Designing an antibody against a bacterial thioesterase

The surface covered by this antibody is built from strands, adjoining loops and a stretch of helix. It mixes exposed backbone and hydrophobic side chains with charged residues, notably arginines. The target is a thioesterase from an Actinomycetes bacterium, possibly one domain of it, and the binder is an antibody Fv. All structures here are models, and the effects on binding are estimates that no experiment has tested.

Target sequence: MLGTPRVVALVEEASVAAIAGRLAPHVTSVGMRVQLDHLIPVPVGVTVRAEATLERVEGRRLSFTVSVNNDRGLVAAGKLTRVLVNRERFLEKAQ

Starting antibody: VH: EVQLVESGGGLIQPGGSLRLSCAASGLTFSIYVMSWVRQAPGKGLEWVSVIGSDGSTDYADSVKGRFTISRDNSKNTLYLQMNSLRAEDTAVYYCARFIPDDPSWGQGTLVTVSS VL: DIQMTQSPSSLSASVGDRVTITCQASQDVDDYLNWYQQKPGKAPKLLIYDTSSLHTGVPSRFSGSGSGTDFTFTISSLQPEDIATYYCQQDENLRYTFGQGTRLEIK

Numbering runs sequentially along each chain. The heavy chain lies along target residues L54 to R60 and reaches L84, while the light chain faces target H26, V27, R60, N86, R89 and K93. Each mutant is compared with the parent sequence, the best design up to that point, which is initially the starting antibody.

Light-chain Y32E replaces a CDR-L1 tyrosine that rests against target R60. The mutant is a much poorer predicted binder, and modeling cannot place it reliably on the target. Although glutamate complements an arginine's charge, it probably cannot substitute for the broad face of an aromatic ring.

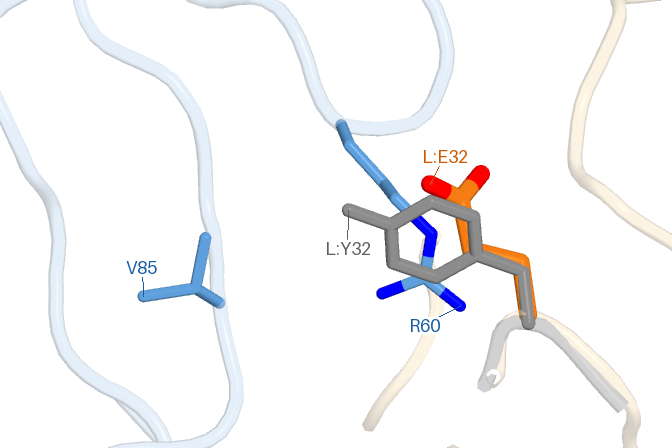
Light-chain Y32E beside target R60 and V85, with the old side chain in gray, the new one in orange and target residues in blue. Only one of the repeated predictions is pictured each time, with dashes for its possible hydrogen bonds; a bond that most other predictions lack is treated as absent in the text.

Heavy-chain F98G removes a CDR-H3 phenylalanine that only grazes target G59. This is predicted to weaken binding greatly, leaving no dependable model of the complex. So little target contact cannot explain the loss, which suggests that the ring supports the antibody's own structure.

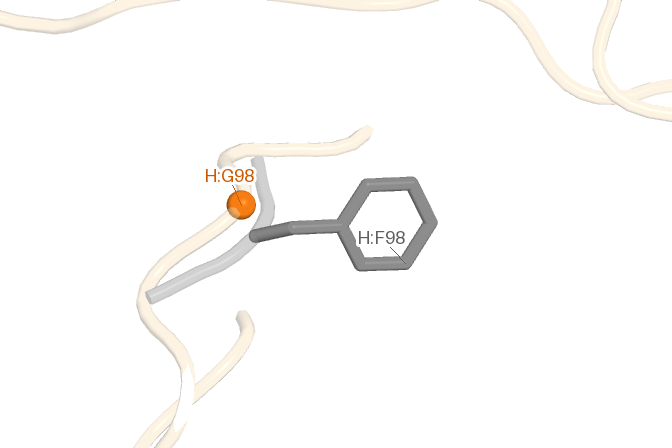
Heavy-chain F98G, with no target residue near enough to show.

Next door, heavy-chain I99P changes an isoleucine in light contact with target V57 and G59. The result is a poorer predicted binder whose position on the target is uncertain. Proline restricts the backbone and has less hydrophobic reach than isoleucine, and either difference could matter.

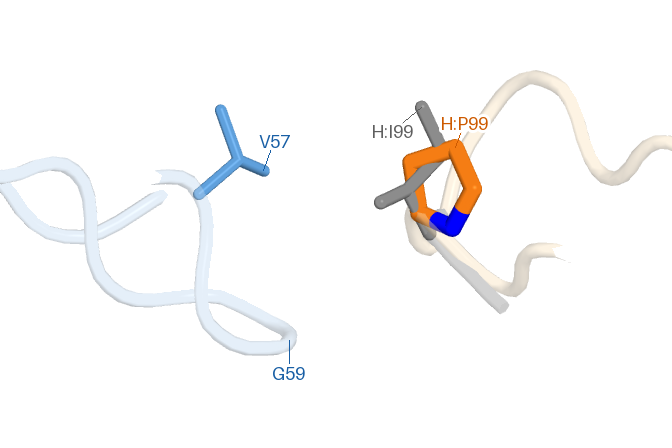
Heavy-chain I99P with target V57 and G59.

Light-chain D31F exchanges a CDR-L1 aspartate that lies against target R89 and forms a salt bridge with it. Predicted binding is about the same. The phenylalanine packs against target N86 and R89, and light-chain Y49 gains contact with target A24, while light-chain S53 loses its hydrogen bond to target N86. New packing may offset the lost polar interactions. The parent sequence keeps its aspartate.

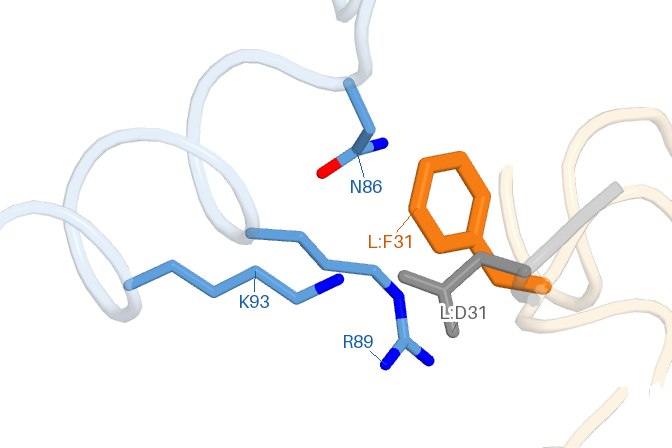
Light-chain D31F with target N86, R89 and K93.

Heavy-chain F98L puts leucine in place of the phenylalanine that brushes target G59. Binding is predicted to weaken sharply, and no convincing bound arrangement emerges. Leucine preserves hydrophobic character, so the position seems to depend on the size or flat shape of the ring.

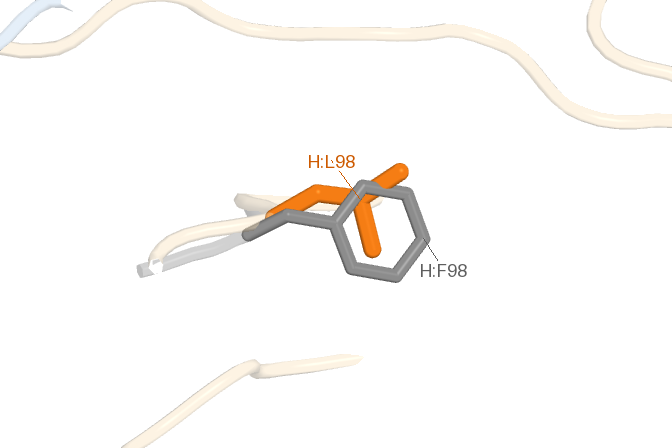
Heavy-chain F98L, with no target residue within drawing range.

Heavy-chain F98P substitutes proline for that same phenylalanine at the edge of target G59. The mutant is a far poorer predicted binder and cannot be positioned with confidence. Flexible glycine, hydrophobic leucine and rigid proline all lack the aromatic ring, which plausibly props CDR-H3 in its binding shape.

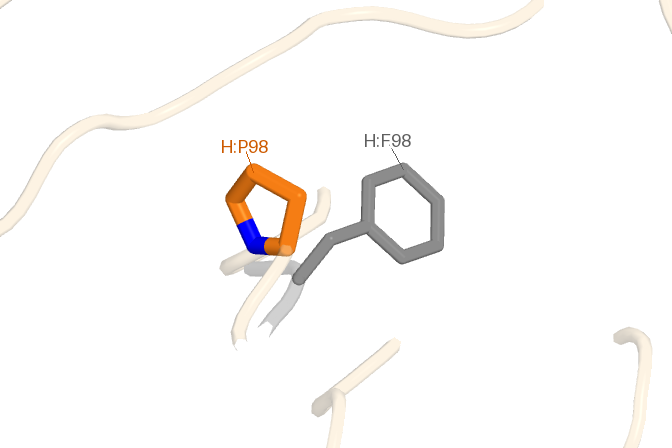
Heavy-chain F98P, with no target residue close enough to appear.

In CDR-H1, heavy-chain I31D replaces an isoleucine that packs against target L54, E55 and V57 and forms a backbone hydrogen bond with V57. It is predicted to weaken binding severely, and the modeled complex becomes unreliable. Aspartate would put a negative charge against hydrophobic side chains and near a glutamate, a likely mismatch on both grounds.

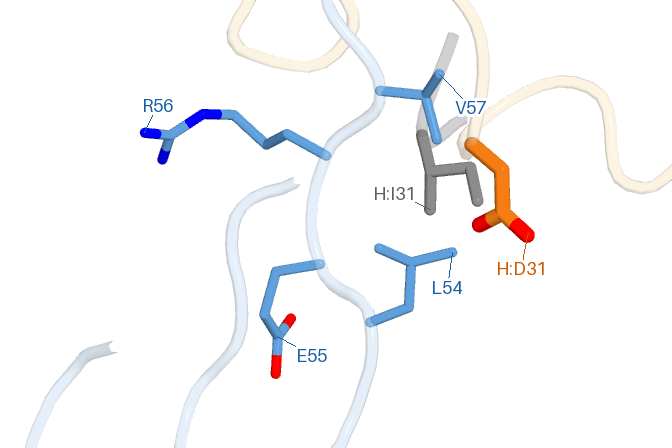
Heavy-chain I31D laid onto the parent sequence's pose, with target L54, E55, R56 and V57.

Heavy-chain S53A removes the hydroxyl from a CDR-H2 serine that touches target R56. Predicted binding is essentially unchanged, and the serine stays. Alanine makes the same contact, so the hydroxyl appears dispensable. Elsewhere, light-chain D30 gains a salt bridge to target R89 and light-chain Y49 reaches target A24, while light-chain S53 loses its hydrogen bond to target N86.

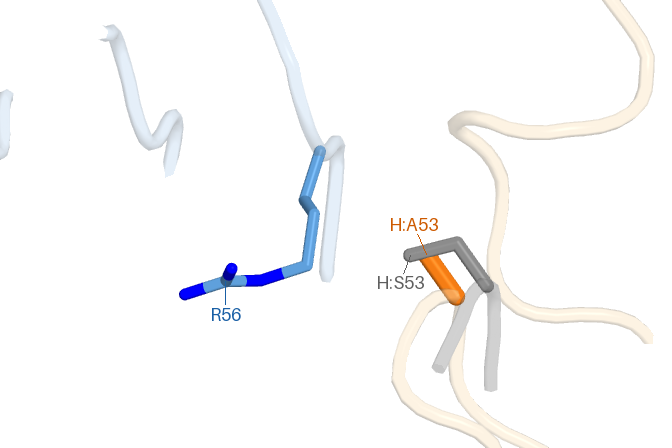
Heavy-chain S53A with target R56.

Heavy-chain V33P alters a valine that packs against target E58 and makes a backbone hydrogen bond with target V57. This mutant is a much poorer predicted binder, with no trustworthy placement. Proline has no amide hydrogen to donate and constrains the chain, so it probably disrupts the pairing of CDR-H1 with the target strand.

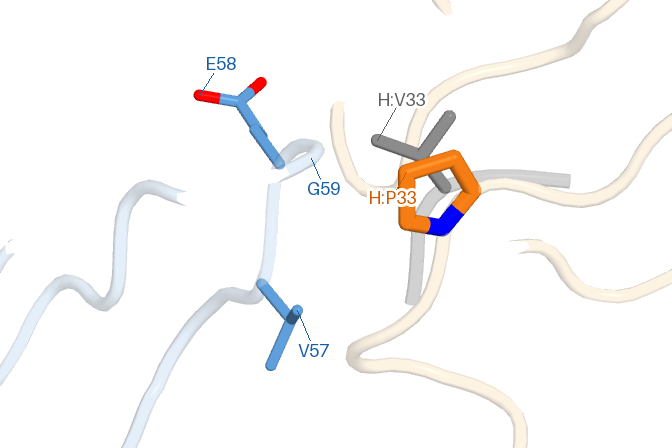
Heavy-chain V33P with target V57, E58 and G59.

Heavy-chain S53Q lengthens the serine lying against target R56. The replacement is predicted to weaken binding greatly, and the models give no firm picture of the complex. Since alanine is tolerated here, the likeliest explanation is that only a small side chain fits.

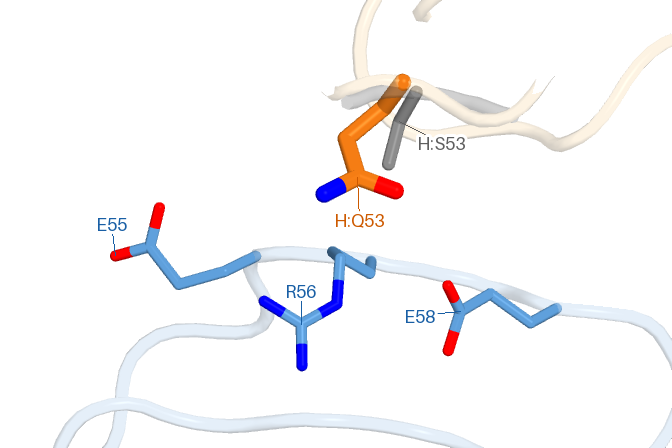
Heavy-chain S53Q with target E55, R56 and E58.

Heavy-chain P100I replaces a CDR-H3 proline that packs against target R60 and L84. It is predicted to strengthen binding and enters the parent sequence. Isoleucine keeps those contacts and adds target V85. Heavy-chain I99 now packs against target V57 and L84, light-chain Y49 hydrogen bonds to target N86, and heavy-chain D54 no longer sits close to the like-charged target E58. Light-chain D30 loses its salt bridge to target K93, and light-chain D31 its packing on target R89. A larger side chain on a freer backbone probably fills the hydrophobic patch better.

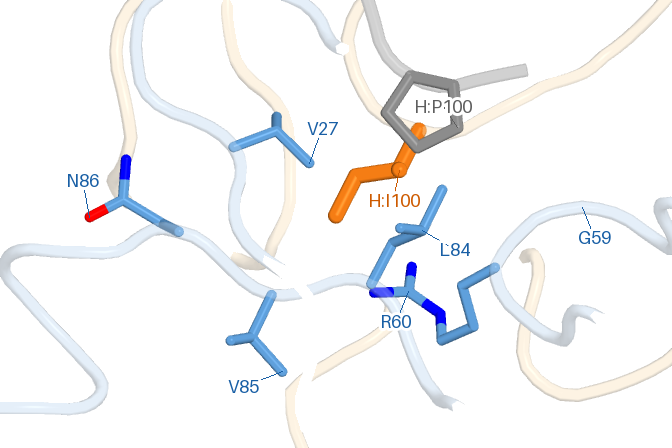
Heavy-chain P100I with target V27, G59, R60, L84, V85 and N86.

Heavy-chain D101G removes an aspartate that now rests on target A24 and V27. Predicted binding hardly changes, so the replacement is not kept. Glycine only skims target A24. Heavy-chain I100 gains target V27 but loses V85, and heavy-chain I99 loses its packing on target V57 and L84. Light-chain D30 regains its salt bridge to target K93, but heavy-chain D54 again approaches target E58. The gains and losses seem to cancel.

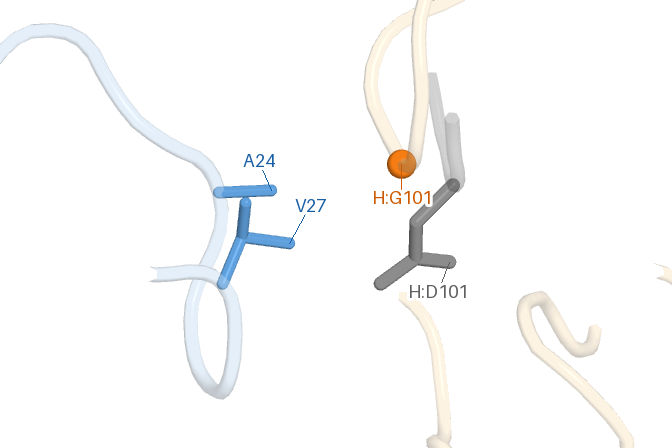
Heavy-chain D101G with target A24 and V27.

Heavy-chain I99V trims a carbon from the isoleucine packed against target V57 and L84. The mutant is a poorer predicted binder. Valine just reaches target V57, and heavy-chain I100 loses target V85. The light chain gives up a salt bridge to target K93 and a hydrogen bond to N86, though it gains contacts with target R89 and the P25 backbone. With proline also unfavorable, the full length of isoleucine appears to matter.

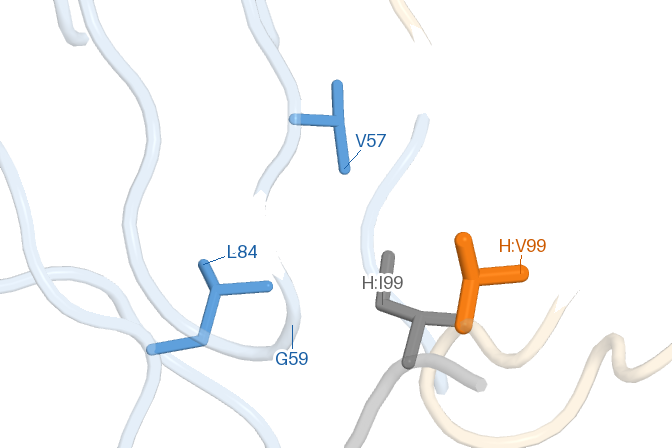
Heavy-chain I99V with target V57, G59 and L84.

Light-chain E92D shortens a CDR-L3 glutamate in marginal contact with target R61. Predicted binding stays level, and the parent sequence retains glutamate. The aspartate has no consistent target contact, suggesting that this peripheral side chain contributes little.

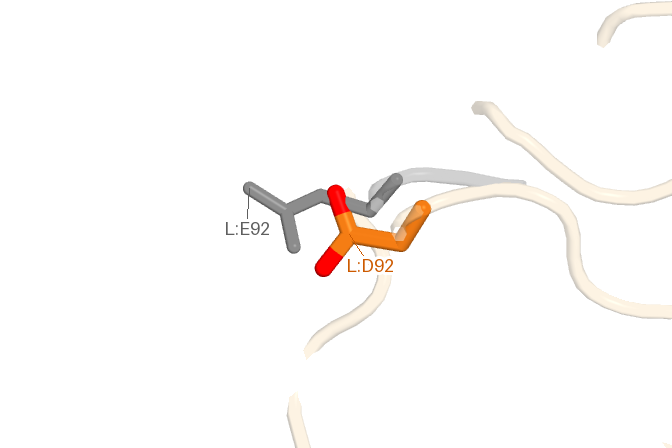
Light-chain E92D, with no target residue near enough to draw.

Light-chain D50Y replaces a CDR-L2 aspartate that forms a salt bridge with target R60 and a backbone hydrogen bond with target R89. It is a far poorer predicted binder, without a credible bound position. Tyrosine removes a negative charge from between the arginines and adds bulk, and either change could be responsible.

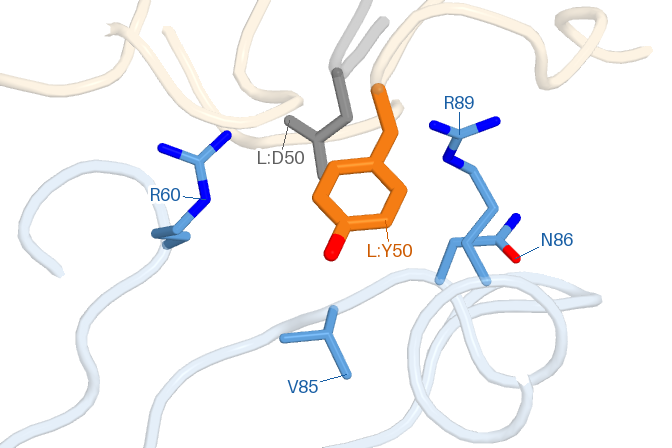
Light-chain D50Y with target R60, V85, N86 and R89.

Heavy-chain I100Y puts an aromatic ring where isoleucine touches target R60, L84 and V85. This is predicted to strengthen binding, and the mutant becomes the parent sequence. Tyrosine keeps those contacts, adds target V27 and hydrogen bonds to the backbone of target N86, while its own backbone pairs with target G59. Heavy-chain I99 loses its packing on target V57 and L84, and heavy-chain D101 loses target A24. The site apparently suits a large ring tipped with a hydroxyl that can reach exposed backbone.

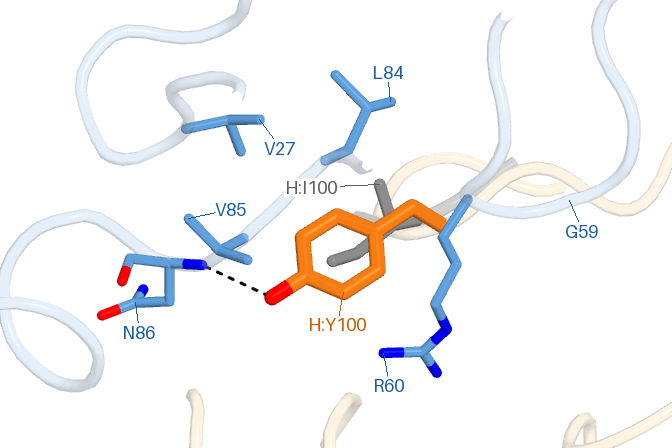
Heavy-chain I100Y with target V27, G59, R60, L84, V85 and N86.

Heavy-chain D101G now comes beside Y100, where the aspartate rests on target V27. The mutant is a better predicted binder, and the replacement is kept. Glycine has only faint contact with target A24, but heavy-chain D102 packs there, and heavy-chain I99 recovers target V57 and L84. Light-chain D50 and D91 lose their salt bridges to target R60, and light-chain S52 loses a hydrogen bond to target R89. Glycine may let the loop settle around the tyrosine. The same replacement is neutral beside isoleucine, so its value depends on its neighbor.

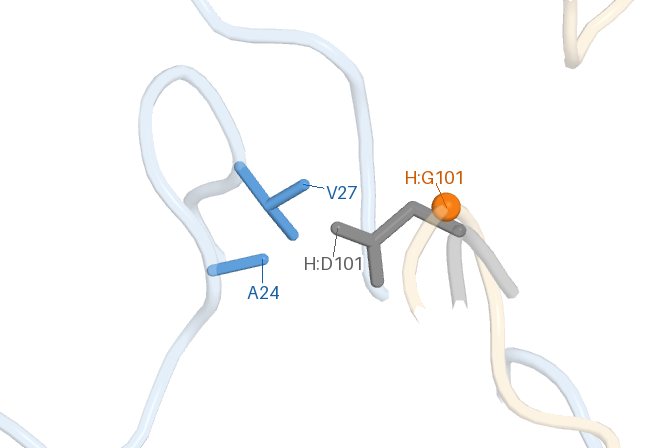
Heavy-chain D101G in the Y100 background, with target A24 and V27.

The best design overall carries heavy-chain P100Y/D101G. It is a much better predicted binder than the starting antibody, and its interface is modeled with confidence.

Final antibody: VH: EVQLVESGGGLIQPGGSLRLSCAASGLTFSIYVMSWVRQAPGKGLEWVSVIGSDGSTDYADSVKGRFTISRDNSKNTLYLQMNSLRAEDTAVYYCARFIYGDPSWGQGTLVTVSS VL: DIQMTQSPSSLSASVGDRVTITCQASQDVDDYLNWYQQKPGKAPKLLIYDTSSLHTGVPSRFSGSGSGTDFTFTISSLQPEDIATYYCQQDENLRYTFGQGTRLEIK

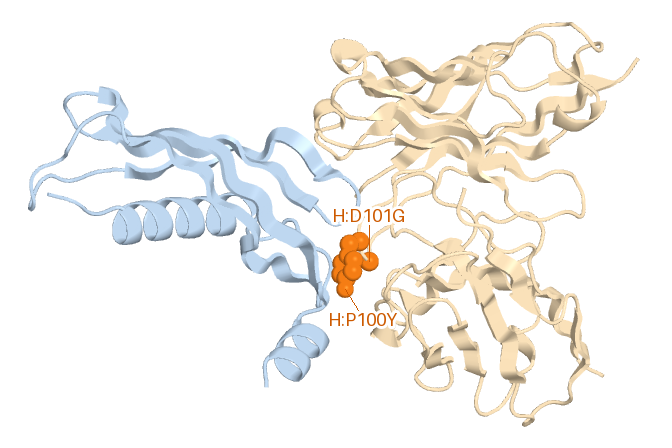
The whole final complex, with the target in pale blue, the binder in pale orange and side chains that differ from the start as orange spheres.

For this target, the predictions favor a CDR-H3 that covers the hydrophobic patch and hydrogen bonds to the backbone around it. Heavy-chain position 100 does best with tyrosine, spanning target V27, R60, L84 and V85, with glycine beside it at 101. Heavy-chain position 99 favors isoleucine against target V57 and L84, and 98 favors phenylalanine despite its scant target contact. Along the target strand, the models prefer hydrophobic heavy-chain I31, a backbone at heavy-chain 33 that can pair with target V57, and a small residue at heavy-chain 53 against target R56.

On the light chain, the predictions favor aromatic Y32 against target R60 and acidic D50, which ends up paired with target R89. Light-chain positions 31 and 92 tolerate the alternatives tried. They argue against proline at heavy-chain 33 or 99, shortening heavy-chain I99, negative charge at heavy-chain 31, bulk at heavy-chain 53 or light-chain 50, and removing the ring from heavy-chain F98 or light-chain Y32. Around these arginines, shape and packing appear to matter at least as much as opposite charge.